Researcher: The target is a glutaredoxin domain-containing protein from Enterococcaceae, possibly just one domain of it: MKTQQLTIYTRPTCLDCQDLKLFLNENNVAYLLKEVATGSQEEEELIALTGNRIVPTLHFQPKGLFKKAQLFTGFAANRQAIIKLLTLA

The starting binder is a nanobody, numbered sequentially along its chain: QVQLVESGGGLVQAGGSLRLSCAASGSTSSIVSMGWYRQAPGKQRDFLAVILRSGSAYYADSVKGRFTISRDNAKNTAYLQMNSLKVEDTAVYYCAAVTGGGLLVPYWGQGTQVTVSS

Computed backbone of the complex, before any changes:
Amino acid sequence: MKTQQLTIYTRPTCLDCQDLKLFLNENNVAYLLKEVATGSQEEEELIALTGNRIVPTLHFQPKGLFKKAQLFTGFAANRQAIIKLLTLA
Amino acid sequence: QVQLVESGGGLVQAGGSLRLSCAASGSTSSIVSMGWYRQAPGKQRDFLAVILRSGSAYYADSVKGRFTISRDNAKNTAYLQMNSLKVEDTAVYYCAAVTGGGLLVPYWGQGTQVTVSS
Repeated sequence: MKTQQLTIYTRPTCLDCQDLKLFLNENNVAYLLKEVATGSQEEEELIALTGNRIVPTLHFQPKGLFKKAQLFTGFAANRQAIIKLLTLA
Repeated sequence: QVQLVESGGGLVQAGGSLRLSCAASGSTSSIVSMGWYRQAPGKQRDFLAVILRSGSAYYADSVKGRFTISRDNAKNTAYLQMNSLKVEDTAVYYCAAVTGGGLLVPYWGQGTQVTVSS
């Protein structure tokens, strides 16, 4: 894993989003938070990034030249893969 | 910055057990996770196990039931208990840690050799 920036796209009423924030906070994982409102710029960014408006979305953006970002749509569905990435990071 | 030092490697007979330790020093309060990987000659480095600050642990399918990861947060040390060792487990074992106080930043130990003889 290379040095990475974690950004999460969430909505306040999303239960899976609340679980993600709790998980990250319990493990002292810093992140940039983008709250997604219908019709907002953050929603447009999410659609451009993923092709959908599903939250939560995790965007792991590596620092450095020629690095590929990783995206996860949903926290519960991807919990094991996200944890592996936090150790491979 | 974080430094990682592995210990506990060595020669062991098949069917035996070995416990690896990884001591972290430096800016350890920002450590999110500690994990174990291994690399056999001519192969890619394989994930084995990870333990999060919360104590949650996850394992590769290949080692479930045989290997146990644990950590002592007060000592900033992670452990890998390896039971029922096989010749195929022969490899250099690496500790890794990720810090997350801003960016996610990985750190690696130098590795410790484990050799399983028949």

How does it sit?

Modeller: All structures and binding outcomes here are computational predictions, not measured results. In the binder's CDR2, L52 rests against target F23, N27 and I83, while R53 and S54 hydrogen-bond to target N27. Binder S33 and framework Y37 hydrogen-bond to target L86 and T87, respectively. CDR3 lies along the target's N-terminus, with backbone bonds from binder G100 to target A30 and binder L104 to target Q4.

Researcher: Could S33L/S54G in the binder weaken the interaction?

Modeller: Yes, it is predicted to weaken it greatly. The serines hydrogen-bond to the target's L86 backbone and N27, and neither replacement has a hydroxyl. That may explain why the variant cannot be placed reliably.

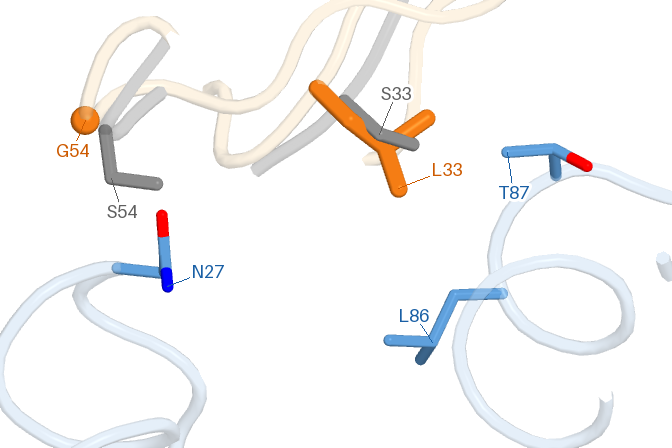
Binder S33L/S54G near target N27, L86 and T87, with old side chains gray, new ones orange and target residues blue. In every panel, a dashed line is a polar contact in that particular model; the text goes by what most predictions agree on, which may be fewer bonds.

Researcher: Would R53S/P106M be a gain or a loss?

Modeller: A large predicted loss, with no dependable pose. Serine offers less surface than arginine to target N27 and N28, and methionine lacks the rigidity of the proline beside target M1 and K2. Either could matter.

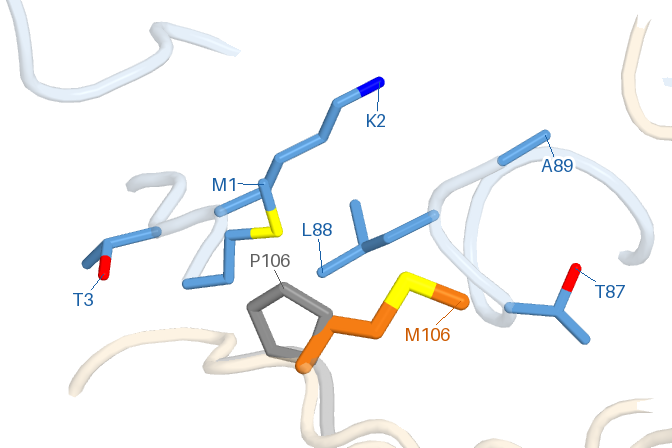
Binder P106M near target M1, K2 and T3.

Researcher: With L52G/R53T, would the complex be more or less stable?

Modeller: Much less stable, the model predicts, and the pose is uncertain. Glycine removes the side chain touching target F23, N27 and I83, and threonine shortens its neighbor, so CDR2 probably loses much of its grip.

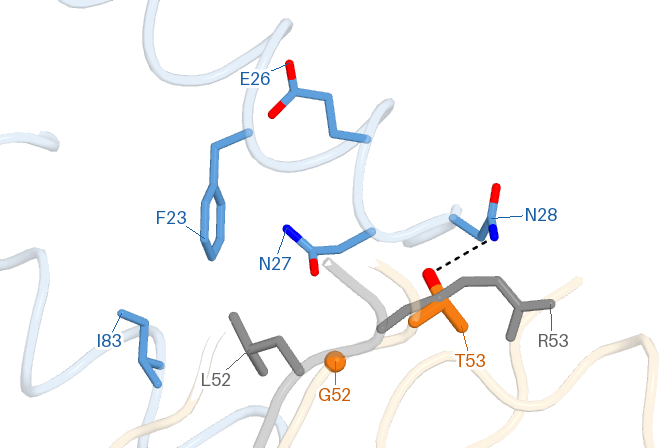
Binder L52G/R53T near target F23, N27, N28 and I83.

Researcher: Could G102N weaken binding?

Modeller: Yes, it is expected to. The glycine only grazes target A30, and the variant has no reliable placement, so contacts leave this unexplained.

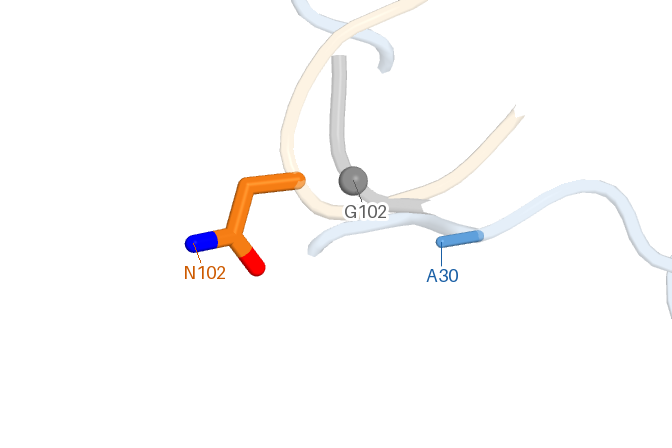
Binder G102N near target A30.

Researcher: Is L52I/S54I/G100I a gain or a loss?

Modeller: A large expected loss, without a trustworthy pose. Isoleucine reshapes the contact with target F23, removes the hydroxyl beside target N27, and may strain the backbone bonded to target A30. The starting design remains the incumbent.

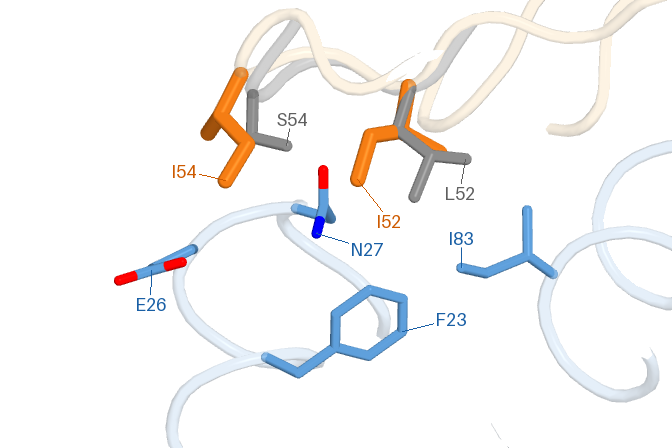
Binder L52I/S54I laid onto the earlier pose, near target F23, N27 and I83.

Researcher: Would S33G/V50I/R53M make the complex more or less stable?

Modeller: Far less stable in the prediction, with no settled arrangement. Glycine gives up the side-chain bond to target L86, isoleucine adds bulk at target T87, and methionine removes a charge beside target N27. Their effects cannot be separated.

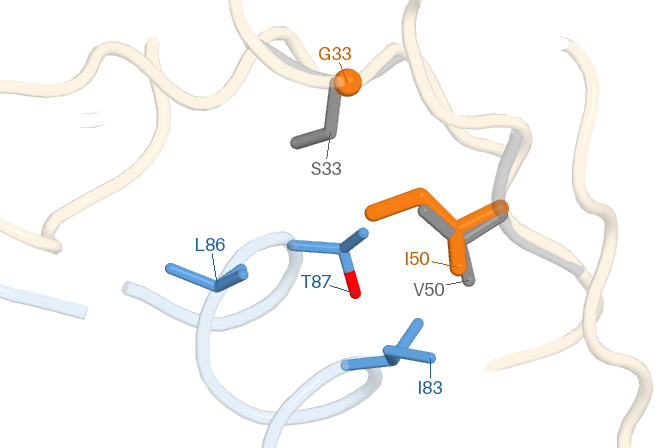
Binder S33G/V50I laid onto the earlier pose, near target I83, L86 and T87.

Researcher: Could R53H/S56I/L103H weaken the interaction?

Modeller: Unlikely; it is predicted to strengthen it greatly, and becomes the incumbent. Binder H53 keeps arginine's contacts with target N27 and N28. Binder S56 had no steady partner, whereas I56 reaches target F23, plausibly burying hydrophobic surface. Binder H103 keeps only target K63 of leucine's partners.

New backbone hydrogen bonds join binder I31 to target N28 and binder G102 to target Q5, and binder L104 meets target F66. The bonds from binder Y37 and L104 to the backbones of target T87 and Q4 disappear. This step cannot credit any single change.

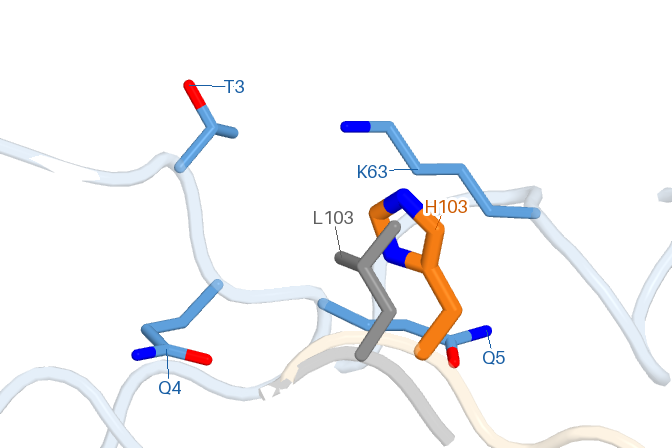
Binder L103H near target T3, Q4, Q5 and K63.

Researcher: On that design, is Y58L a gain or a loss?

Modeller: A predicted gain, and it is carried forward. This CDR2 tyrosine touches target Q80, K84 and A89, while leucine settles against target I83. A compact aliphatic side chain may fit this helix better, despite having fewer partners.

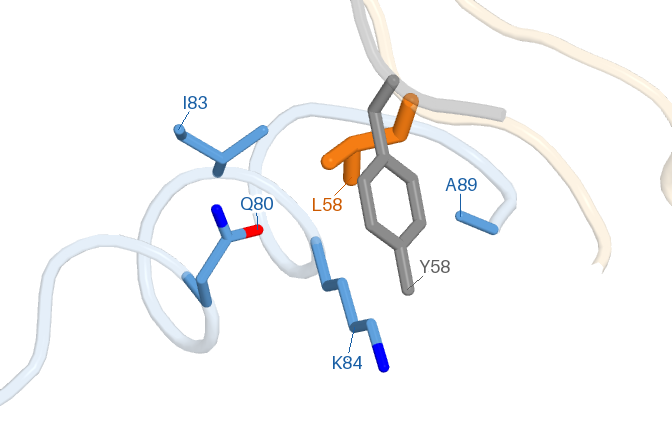
Binder Y58L near target Q80, I83, K84 and A89.

Researcher: With L52W, is the complex more or less stable?

Modeller: Much less stable, by the model, and no convincing pose emerges. Tryptophan is probably too large for the space among target F23, N27 and I83. Together with the earlier glycine and isoleucine variants, this suggests a site that suits leucine's shape.

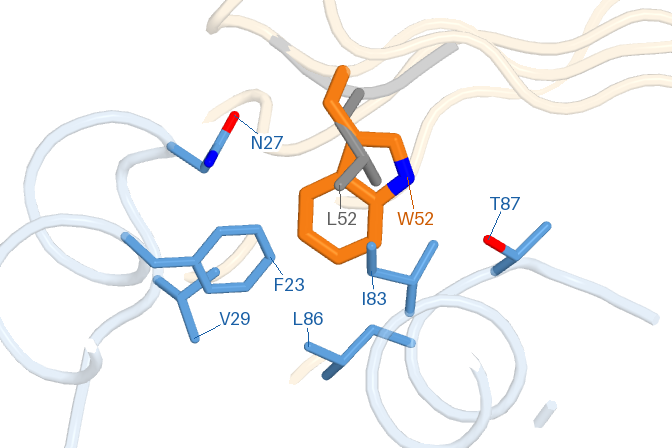
Binder L52W near target F23, N27 and I83.

Researcher: Could S30L/S54K/P106G weaken binding?

Modeller: Yes, the expected weakening is large. Binder residue 30 loses its faint touch on target N28. Binder K54 lies against target E26 and N27 and keeps the backbone bond to N27, but loses serine's side-chain bond. Binder P106, which contacts target L65 and L88 in the incumbent, becomes a glycine with a backbone bond to target K2. The bond from binder G102 to target Q5 also goes. The new contacts apparently do not compensate.

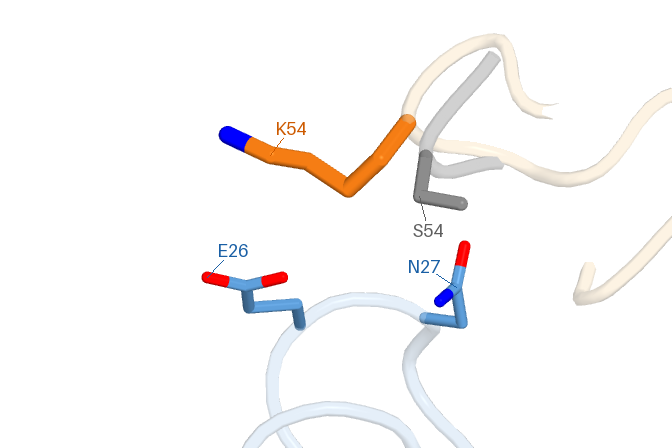
Binder S54K near target E26 and N27.

Researcher: Would V98I/G102N be a gain or a loss?

Modeller: A computed gain, making it the incumbent. Binder I98 keeps valine's partners, target L65, T87 and L88, perhaps filling the space better. Binder N102 keeps the backbone pairing with target Q5. Binder G101 gains a bond to target Q4 as binder G100 loses its bond to target A30. G102N alone was unfavorable in the starting design, so either its setting matters or I98 outweighs it.

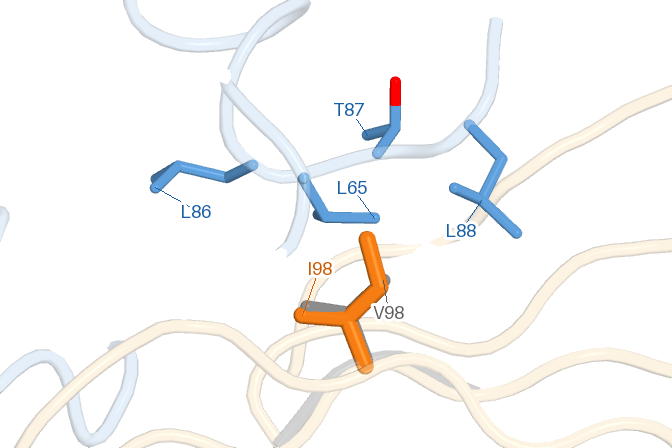
Binder V98I near target L65, T87 and L88.

Researcher: Does S29T/G100L/G101M leave the complex more or less stable?

Modeller: Far less stable, as modelled. Binder L100 gains contacts with target Q5, V29 and A30, including a backbone bond to Q5. But binder residues 29 and 101 lose their bonds to target N28 and Q4, and binder N102 and L104 lose theirs to Q5. Replacing the glycines may distort the loop's fit.

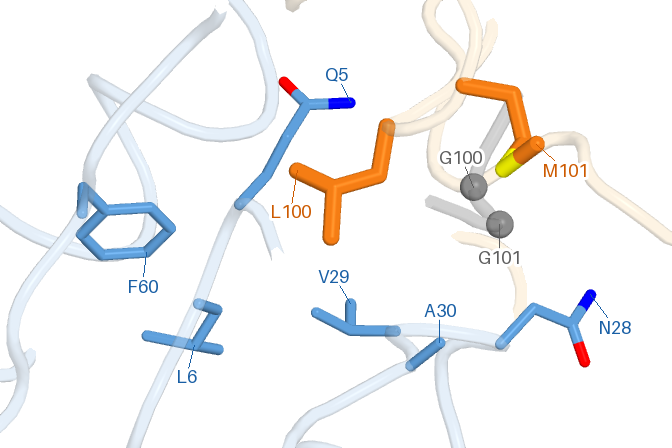
Binder G100L/G101M near target Q5, V29 and A30.

Researcher: Could V32Y/S54R/L58I weaken the interaction?

Modeller: Yes, it is predicted to weaken it sharply, and the placement is unreliable. Tyrosine may crowd target V29 and L86, where valine fits. Arginine replaces the small hydroxyl side chain at target N27, and isoleucine alters the shape facing target I83.

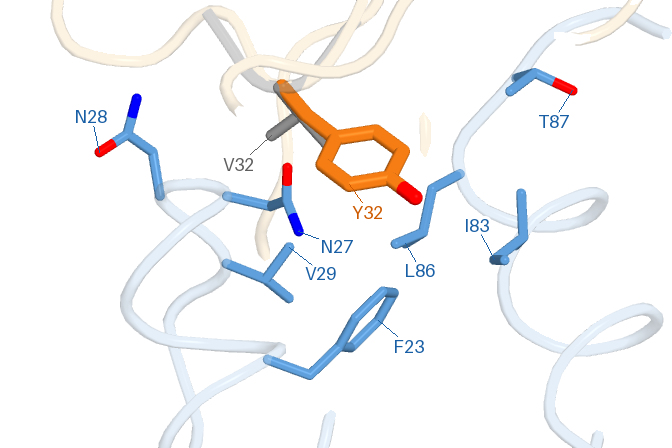
Binder V32Y laid onto the earlier pose, near target V29 and L86.

Researcher: Is H53R/P106D a gain or a loss?

Modeller: A heavy predicted loss, lacking a credible pose. Arginine returns beside target N27 and N28, and aspartate replaces the proline against target L65 and L88, where a charge should be unwelcome. Either could be responsible.

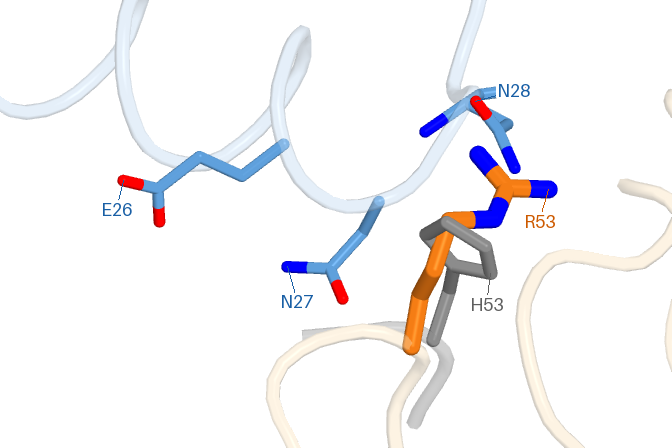
Binder H53R laid onto the earlier pose, near target E26, N27 and N28.

Researcher: With I98V/L104S, is the complex more or less stable?

Modeller: Much less stable, the model says. Binder V98 no longer reaches target L65. Binder S104 only brushes target K2 and T3, giving up leucine's contacts with target F66 and L86 and its backbone bond to target Q5. Binder V32 and S33 also lose target L86. Shrinking these side chains probably leaves hydrophobic surface uncovered.

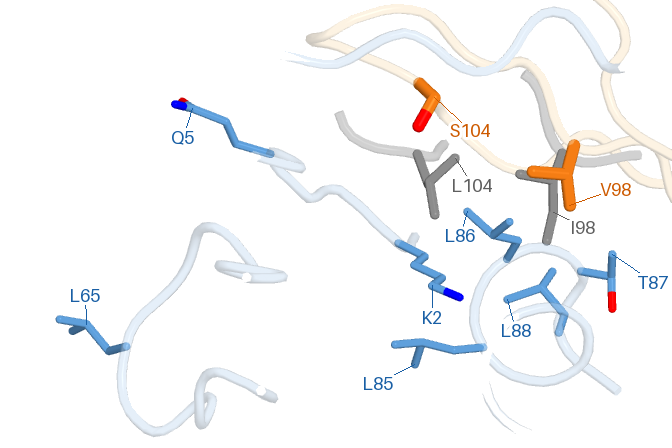
Binder I98V/L104S near target K2, Q5, L65 and L86.

Researcher: Could V32I/H53R weaken binding?

Modeller: Yes, considerably, according to the prediction. Binder I32 keeps target V29 but trades L86 for N28, while binder R53 holds target N27 and loses N28. Binder I31, I56 and G101 lose their links to target N28, I83 and Q4, respectively.

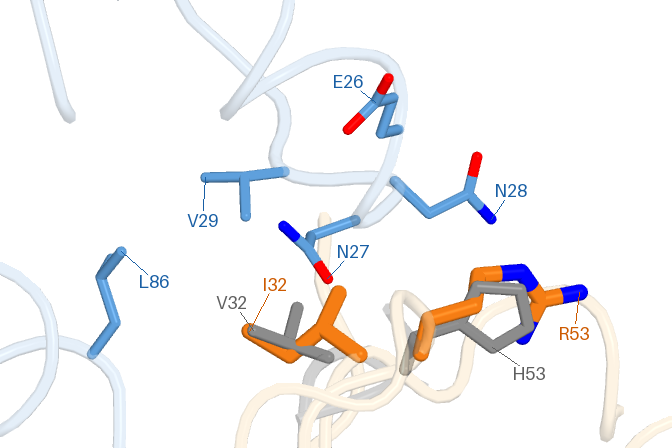
Binder V32I/H53R near target N27, N28, V29 and L86.

Researcher: Is H53R alone a gain or a loss?

Modeller: A large predicted loss. Arginine keeps histidine's contacts with target N27 and N28, yet those same links from binder I31, I56 and G101 vanish. The compact ring may help seat the surrounding loops. This change could by itself account for the previous step's result.

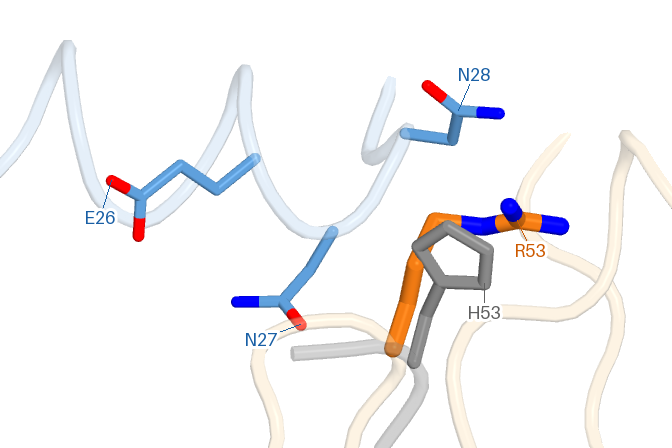
Binder H53R near target E26, N27 and N28.

Researcher: Which design is best overall?

Modeller: The one carrying R53H/S56I/Y58L/V98I/G102N/L103H, with a confidently modelled interface and far better predicted binding than the start: QVQLVESGGGLVQAGGSLRLSCAASGSTSSIVSMGWYRQAPGKQRDFLAVILHSGIALYADSVKGRFTISRDNAKNTAYLQMNSLKVEDTAVYYCAAITGGNHLVPYWGQGTQVTVSS

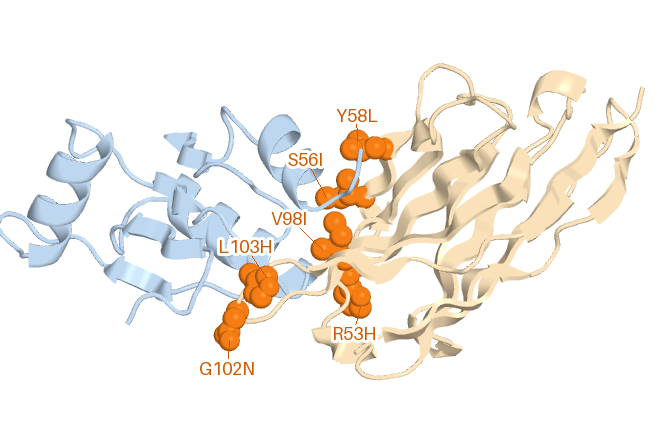
The final complex, with the target pale blue, the binder pale orange and side chains differing from the start as orange spheres.

Researcher: What does this target want from a binder?

Modeller: The predictions favor aliphatic side chains at binder L52, I56 and L58, covering the helical patch around target F23 and I83. At target N27 and N28, they favor binder H53 and the small hydrogen-bonding S54. Binder V32 and S33 hold target L86, while binder I98, L104 and P106 cover the hydrophobic surface of target L65, F66, L86 and L88. A glycine-containing CDR3 supplies backbone bonds to target Q4 and Q5.

Single changes support leucine over tryptophan at binder 52, histidine over arginine at 53, and leucine over tyrosine at 58. The other preferences rest on contacts and combined changes. More tentatively, then, avoid replacing binder S33 or S54, adding bulk at G100 and G101, or making L104 and P106 small or polar.